The target is a glutathione S-transferase N-terminal domain-containing protein from Motiliproteus, and the sequence shown may be just one domain of it. Its site spans two strands joined by a glycine-rich loop, together with an adjacent helix. The binder is a nanobody, numbered sequentially along its chain rather than by an antibody convention.

Target: MKSVRRALGLGVSVLETLVPRNRKRTLKGLSLYHYPACPYCLRVRFAMHRLGVAVECRDIDRRRRWREQLEGEGGKVQVPCLRIAGGDGDVWLYESAAIVDYLQARAREEGR

Starting nanobody: EVQLVESGGGLVQAGGSLRLSCVASGIIVETRLMAWYRQPPGNERDWVATIYRESISYADSVKGRFTVSRDNAKNTLYLQMNSLEPEDTATYYCWDDRGKIWGQGTLVTVSS

Backbone model:
Amino acid sequence: MKSVRRALGLGVSVLETLVPRNRKRTLKGLSLYHYPACPYCLRVRFAMHRLGVAVECRDIDRRRRWREQLEGEGGKVQVPCLRIAGGDGDVWLYESAAIVDYLQARAREEGR
Amino acid sequence: EVQLVESGGGLVQAGGSLRLSCVASGIIVETRLMAWYRQPPGNERDWVATIYRESISYADSVKGRFTVSRDNAKNTLYLQMNSLEPEDTATYYCWDDRGKIWGQGTLVTVSS
């Protein structure tokens, strides 16, 4: 357990350092609920690196309050989940593919 | 210019059903994160549901009773409301996340 999972985490970190970098842009009003070893969450994090964007990350295994917010306000304990500042209340977006598409659209618009 | 026009509201007896529509212009609904909100009389606007791509989320108070869908050919978002209760009485609004735009709202009154 310990060696393989740690090696996978290190492998992802090495991959992130090998990808060409531009200055990161923080996308305001967004929070990503995740835990680091989750494969679908890694898909989202890799997409953020590729897009050159940063989003506040909330590790649901590190802080109980993040898991409680995800369940109570988002409606289910499922990661990855993107919390988006909305009109009169935050919007919760699940599914890694949808999250990646949303971030890609936001990066295009904000890069103008 | 983005415009969202809600319709389908009206007076309905408790236990009844209504279908709300949100016709959009200036955007393509299929590509947008869209949401439904509602504002009960004398209260703040509350999040009801979100749809983006294939991801749909609901507030706990409406789960199992309300269903969001869209018709891409008509560029229209729908909210099917079943098993209506007097507490569902509110003005219902459509929201475009990217544009930060509300529609004018459509009033739903549920009589006991």

On the target, the loop runs from Ala85 to Asp90 and leads into a strand bearing Val91, Trp92 and Leu93. The helix presents Ala98, Asp101, Tyr102 and Glu109. Nothing here is measured: every structure and outcome comes from computational prediction. Each step is compared with the baseline, the best design so far.

## Step 1: Tyr52 to Phe, Arg53 to Tyr

The binder with Tyr52 to Phe and Arg53 to Tyr is predicted to bind the target far less avidly than the baseline. In the starting CDR2, Tyr52 lies against the target's Leu93, Ala98, Asp101 and Tyr102 and hydrogen-bonds to the Tyr102 backbone, while Arg53 forms a salt bridge with Asp101. The pair of substitutions removes a hydroxyl and a positive charge, and no reliable binding pose remains. Either change could be responsible, and neither is kept.

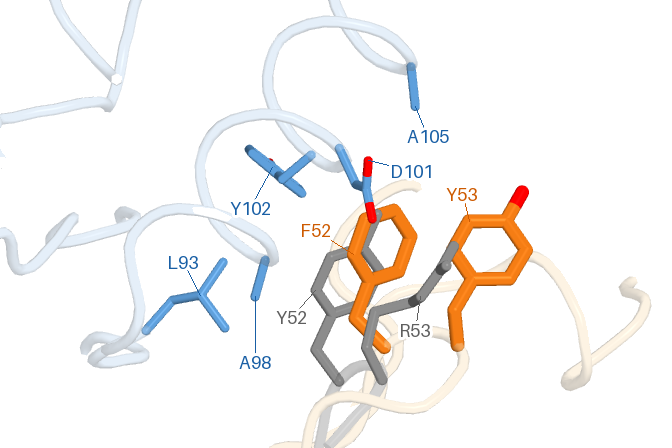
Tyr52 to Phe and Arg53 to Tyr near the target's Leu93, Asp101 and Tyr102, with old side chains gray, new ones orange and target residues blue. Only one of the repeated predictions is pictured each time, with dashes for its possible hydrogen bonds; the text follows the consensus of the predictions, so the two can differ.

## Step 2: Tyr52 to Glu

Given Tyr52 to Glu, predicted binding drops sharply, and the complex cannot be modelled with confidence. Glutamate has no ring to lay across the target's Leu93, Ala98 and Tyr102, and it would bring a negative charge close to Asp101. Lost packing and repulsion probably both contribute. Tyr52 stays.

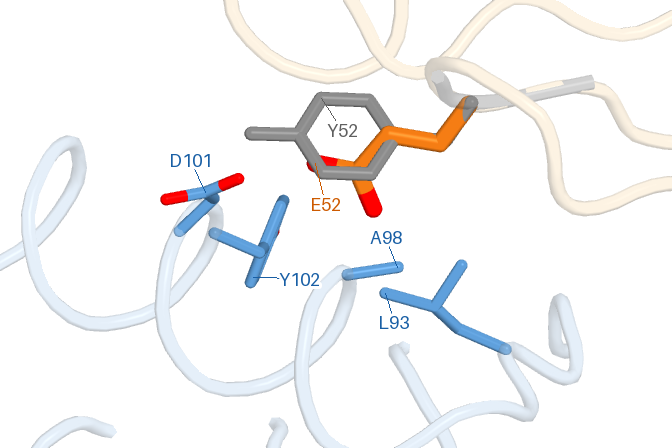
Tyr52 to Glu, laid onto the earlier pose, with the target's Leu93, Ala98, Asp101 and Tyr102.

## Step 3: Ser55 to Ala

In this binder, Ser55 to Ala is predicted to boost binding. The CDR2 serine hydrogen-bonds to the backbone of the target's Tyr94, whereas alanine rests against Glu95. The binder's framework Trp47 also gains contact with the target's Val91. Burying a hydroxyl costs it its bonds to water, so a methyl group that fits well may be worth more than the serine's hydrogen bond. Ala55 joins the baseline.

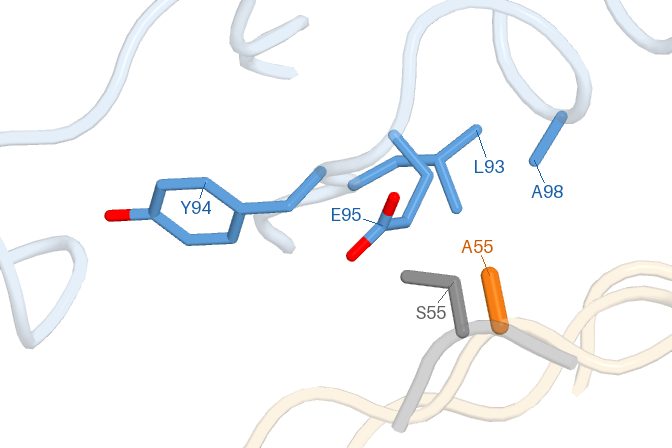
Ser55 to Ala beside the target's Leu93, Tyr94, Glu95 and Ala98.

## Step 4: Ser57 to Gly

With Ser57 to Gly present, the binder's hold on the target is expected to loosen. Ser57, in CDR2, hydrogen-bonds to the backbone of the target's Trp92, while glycine makes no lasting contact. Glycine also frees the binder's backbone, which may add to the cost of losing this link to the target's strand. The baseline keeps Ser57.

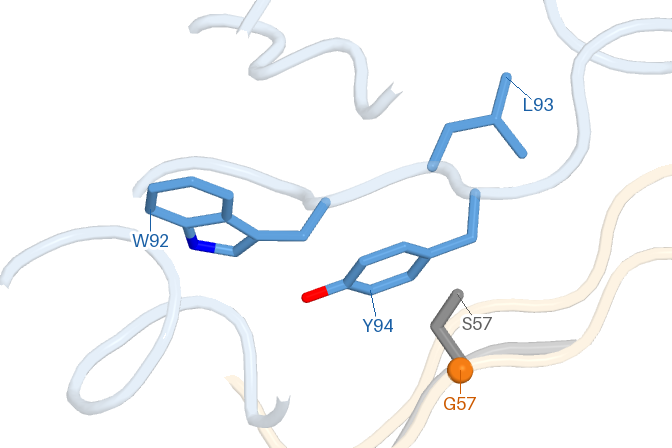
Ser57 to Gly beside the target's Trp92, Leu93 and Tyr94.

## Step 5: Tyr52 to Leu, Arg53 to Leu

Tyr52 to Leu with Arg53 to Leu is likely a large setback, with no dependable pose predicted. In the current baseline, Tyr52 keeps its packing but now hydrogen-bonds to the target's Asp101, the salt-bridge partner of Arg53. Leucines offer hydrophobic surface but nothing to satisfy that carboxylate. This may explain the result, though the two effects cannot be separated. Both substitutions are dropped.

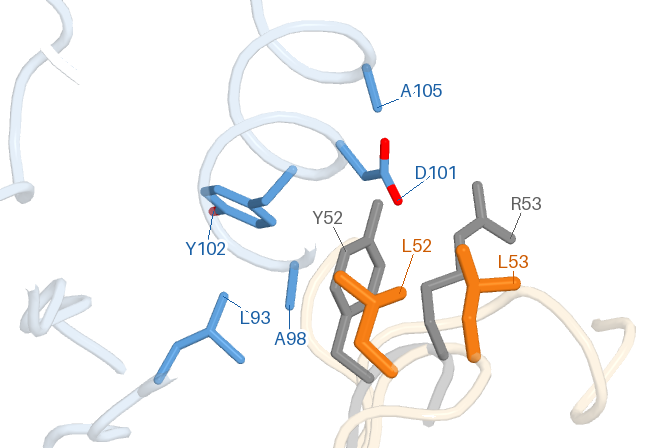
Tyr52 to Leu and Arg53 to Leu near the target's Leu93, Ala98, Asp101 and Tyr102.

## Step 6: Tyr52 to Asp

The binder with Tyr52 to Asp should, by prediction, bind far less avidly than the baseline. It has no trustworthy pose. Aspartate is too short to cover the target's Leu93 and Tyr102 as the ring does, and it replaces a hydrogen-bond donor to Asp101 with a like charge. As with glutamate, both shape and charge seem unsuitable, and Tyr52 is retained.

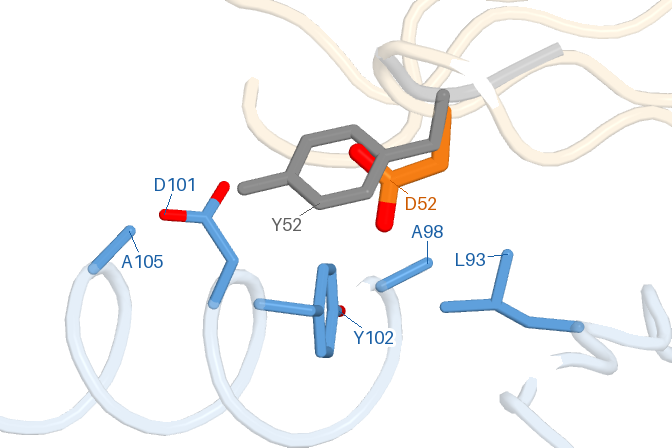
Tyr52 to Asp, laid onto the earlier pose, with the target's Leu93, Ala98, Asp101 and Tyr102.

## Step 7: Trp95 to Phe

Given Trp95 to Phe, computed binding drops steeply, and the binder's placement becomes uncertain. Trp95, in CDR3, lies against the target's Gly86 and Gly87. Glycines leave their backbone exposed, offering a flat surface that suits a broad indole. Phenylalanine is still aromatic but may cover too little of it. Trp95 remains.

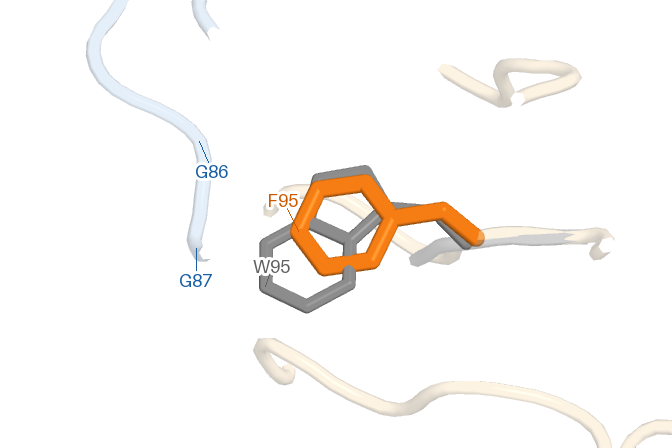
Trp95 to Phe beside the target's Gly86 and Gly87.

## Step 8: Ala35 to Phe

In this binder, Ala35 to Phe greatly reduces predicted binding. Ala35, at the end of CDR1, only grazes the target's Val91, and the phenylalanine variant yields no convincing complex. A faint contact need not mean spare room: the ring probably crowds Val91 or the binder's own neighbouring side chains. The substitution is discarded.

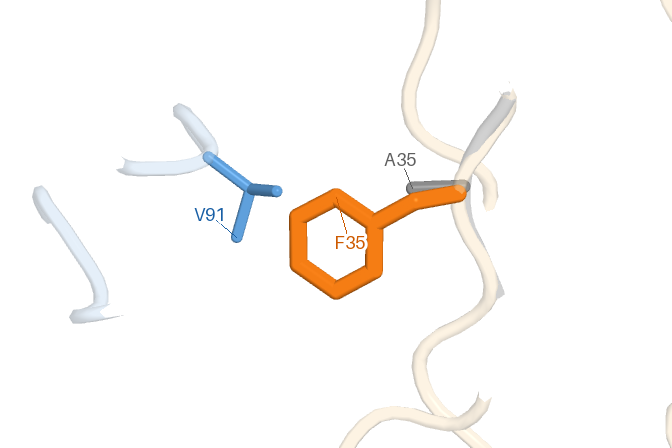
Ala35 to Phe, laid onto the earlier pose, with the target's Val91.

## Step 9: Arg53 to Asn

With Arg53 to Asn in place, the binder's predicted grip holds about steady. Asparagine replaces the salt bridge to the target's Asp101 with a hydrogen bond to the same residue. Elsewhere, the binder's Tyr52 loses its hydrogen bond to Asp101, and Ser57 loses its bond to the Trp92 backbone.

A neutral donor can apparently stand in for the charge at position 53. The tolerated loss at Ser57 also suggests that the missing hydrogen bond is not the whole story in step 4. With no gain, the baseline keeps Arg53.

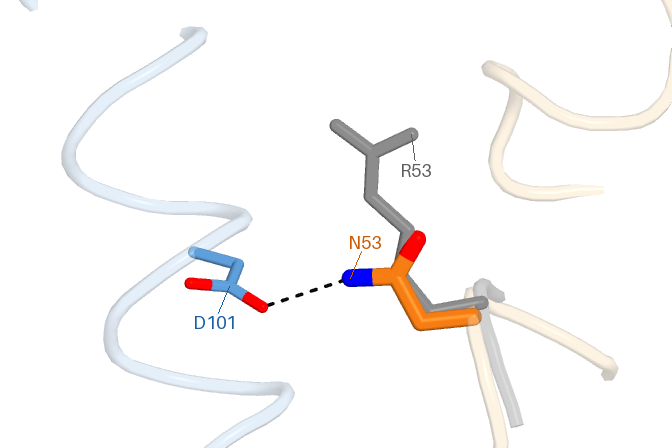
Arg53 to Asn beside the target's Asp101.

## Step 10: Trp95 to His

Trp95 to His is likely a major setback, as the prediction no longer settles on a pose. Histidine keeps a ring nitrogen that can donate a hydrogen bond, but offers much less surface to the target's Gly86 and Gly87. Together with the phenylalanine result, this points to the size of the indole as what matters. Trp95 is kept.

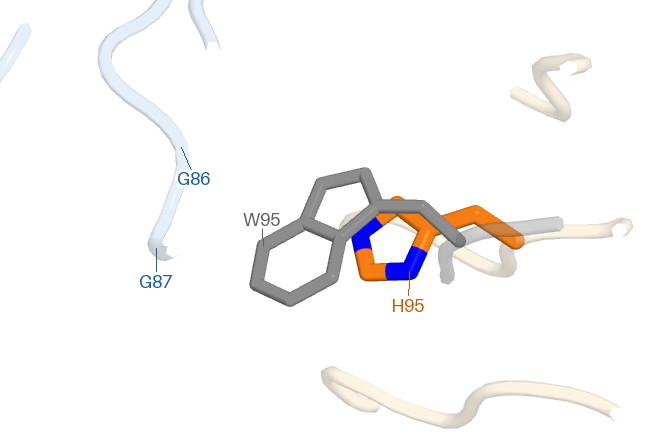
Trp95 to His beside the target's Gly86 and Gly87.

## Step 11: Tyr52 to Gly

The binder with Tyr52 to Gly is expected to bind far less avidly than the baseline, and it cannot be placed reliably. Glycine gives up the packing against the target's Leu93, Ala98, Asp101 and Tyr102, as well as the hydrogen bond to Asp101. It adds no charge, so repulsion is not needed to explain the acidic variants: losing the tyrosine appears to be enough. The baseline is unchanged.

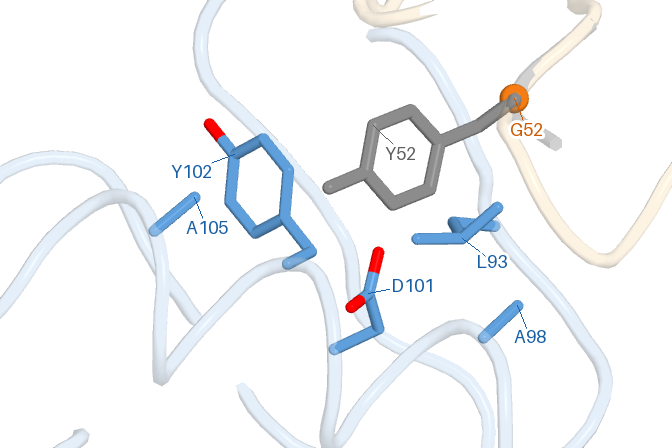
Tyr52 to Gly, laid onto the earlier pose, with the target's Leu93, Ala98, Asp101 and Tyr102.

## Step 12: Ile56 to Thr, Lys100 to Arg

Given Ile56 to Thr and Lys100 to Arg, predicted binding rises. Position 56, in CDR2, has no stable contact with the target before or after. In CDR3, the baseline's Lys100 only brushes the target's Ala85, whereas arginine hydrogen-bonds to the backbone of Ala85 and Gly86. A guanidinium group is well shaped to reach neighbouring carbonyls in an exposed loop. That is a plausible explanation, but neither substitution is tested alone. Both enter the baseline.

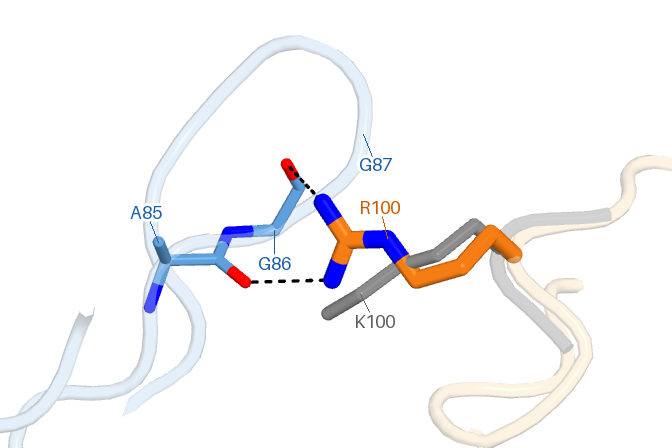
Lys100 to Arg beside the target's Ala85, Gly86 and Gly87.

## Step 13: Leu33 to Val, Arg53 to Tyr

In this binder, Leu33 to Val with Arg53 to Tyr strongly reduces predicted binding, leaving no credible pose. Leu33, in CDR1, sits against the target's Tyr102, and Arg53 both touches and pairs its charge with Asp101. Valine may be too short to reach Tyr102, and tyrosine may be too bulky or rigid to engage Asp101 as arginine and asparagine do. The blame cannot be divided, and neither is carried forward.

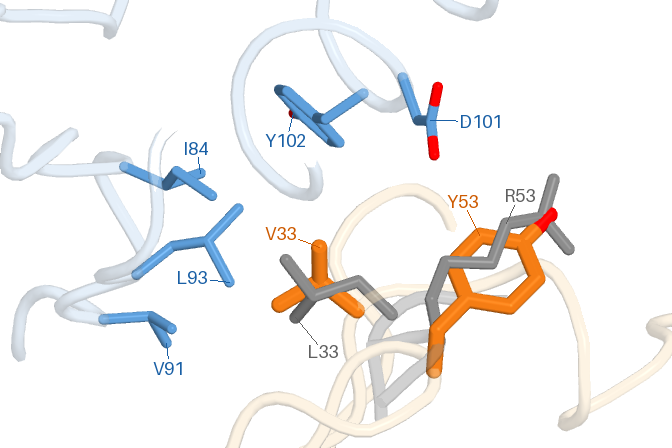
Leu33 to Val and Arg53 to Tyr near the target's Val91, Leu93, Asp101 and Tyr102.

## Step 14: Leu33 to Phe

With Leu33 to Phe present, the binder's hold is predicted to loosen greatly. Leucine's contact with the target's Tyr102 gives way to a complex too uncertain to interpret. Both side chains are hydrophobic, so the problem is probably shape, with the larger, rigid ring fitting poorly between Tyr102 and the nearby strand. Leu33 stays.

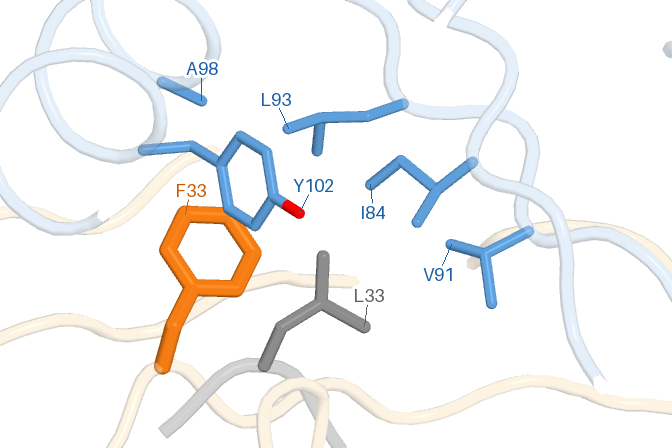
Leu33 to Phe near the target's Ile84, Val91, Leu93, Ala98 and Tyr102.

## Step 15: Ala35 to Ile

Ala35 to Ile is likely a severe setback, with no well-defined complex predicted. Isoleucine might seem a natural partner for the target's Val91, which alanine scarcely reaches. Yet it fares as poorly as phenylalanine, suggesting little room here for a bulky side chain, aromatic or branched. The baseline retains Ala35.

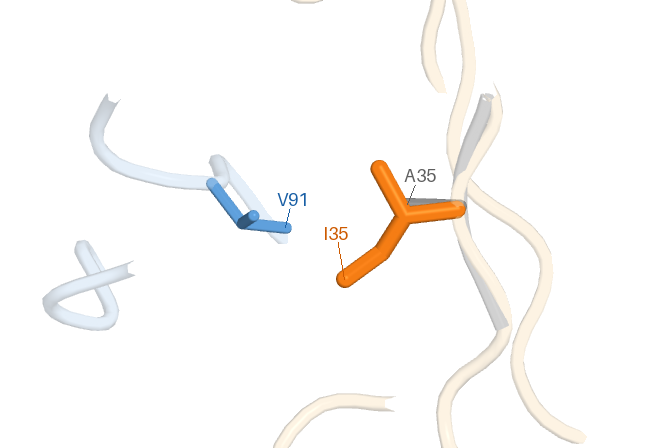
Ala35 to Ile beside the target's Val91.

## Step 16: Leu33 to Phe, Arg98 to Tyr

The binder with Leu33 to Phe and Arg98 to Tyr should bind far less avidly than the baseline, according to the prediction. No reliable pose emerges. Besides changing the contact with the target's Tyr102, this variant removes the CDR3 arginine that lies along Glu109 and forms a salt bridge with it. Phe33 is already very damaging alone, so the result says little about Tyr98. Both are set aside.

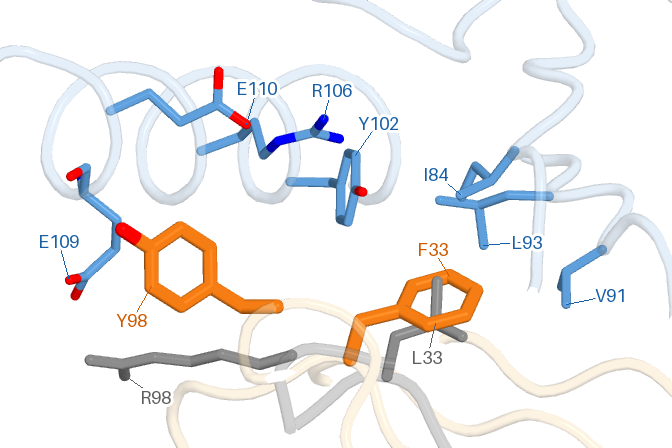
Leu33 to Phe and Arg98 to Tyr near the target's Val91, Leu93, Tyr102 and Glu109.

## Step 17: Tyr58 to Ala

Given Tyr58 to Ala, predicted binding stays about level. This CDR2 position only skims the target's Gly74 and Gly75 with either side chain, and the binder's Leu33 picks up a contact with Val91. The ring seems to add little at this edge of the interface, in contrast to Tyr52. Removing it brings no advantage either, so Tyr58 remains.

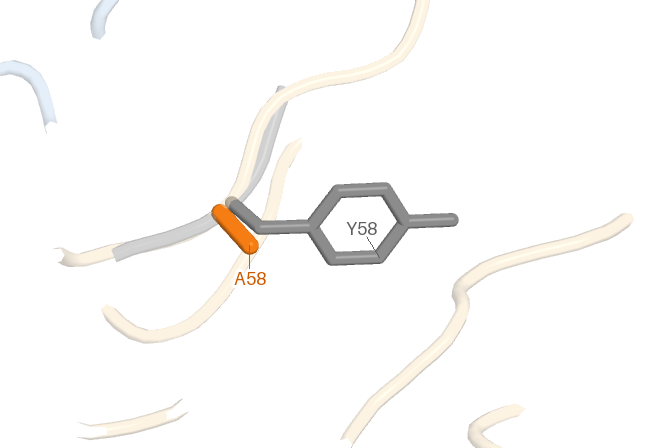
Tyr58 to Ala, with no target residue close enough to be drawn.

## Step 18: Gly99 to Thr

In this binder, Gly99 to Thr boosts predicted binding. Neither residue makes a persistent contact with the target, but the binder's framework Tyr37 gains a hydrogen bond to the backbone of the target's Gly87. Threonine may restrict CDR3 and help the binder settle against the loop, although the contacts do not establish a mechanism. Thr99 joins the baseline.

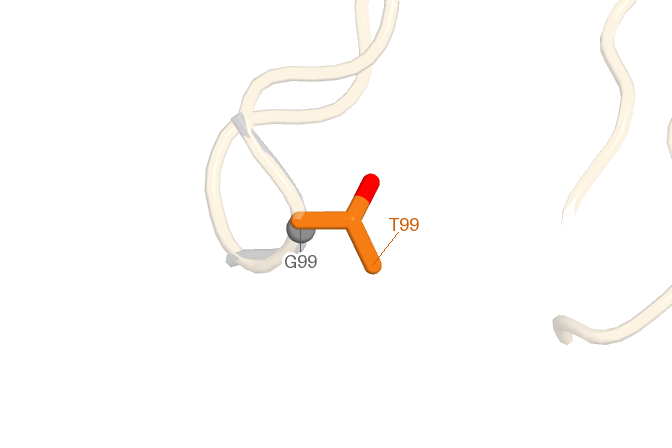
Gly99 to Thr, with no target residue near enough to appear.

## The resulting design

The best design carries Ser55 to Ala, Ile56 to Thr, Gly99 to Thr and Lys100 to Arg. It is predicted to bind far better than the starting nanobody, with moderate confidence in the modelled interface.

Final nanobody: EVQLVESGGGLVQAGGSLRLSCVASGIIVETRLMAWYRQPPGNERDWVATIYREATSYADSVKGRFTVSRDNAKNTLYLQMNSLEPEDTATYYCWDDRTRIWGQGTLVTVSS

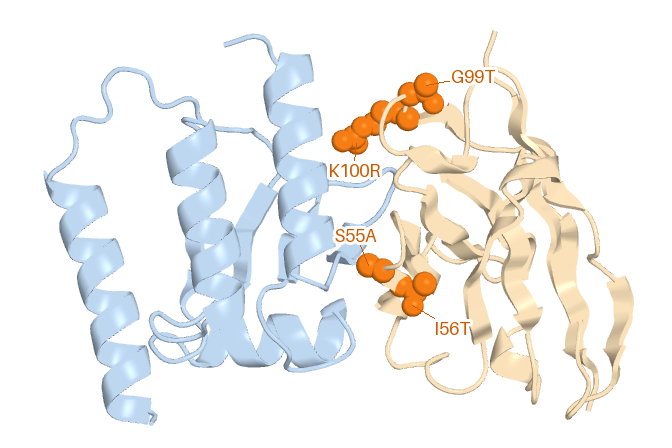
The whole final complex, with the target pale blue, the binder pale orange and the side chains that differ from the start as orange spheres.

## What this target wants

At the target's helix and adjoining strand, the predictions favor tyrosine at binder position 52, covering Leu93, Ala98 and Tyr102 and reaching Asp101. They favor leucine at 33 against Tyr102, and arginine or asparagine at 53 as a partner for Asp101. Along the strand and just beyond it, they prefer serine to glycine at 57 and alanine to serine at 55.

At the target's glycine-rich loop, they favor the broad ring of the binder's Trp95, with Arg100 bonding to the backbone, a residue tested only alongside Thr56. Thr99 appears to help indirectly. The binder's Tyr37, Trp47 and Trp102 add framework contacts, Asp97 bonds to the target's Tyr102, and Arg45 and Arg98 pair with the target's Asp88 and Glu109, but none of these is tested on its own.

The predictions argue against acidic residues or glycine at binder position 52, smaller rings at 95, phenylalanine at 33 and bulky side chains at 35. They favor preserving this closely fitted core and making modest changes around it.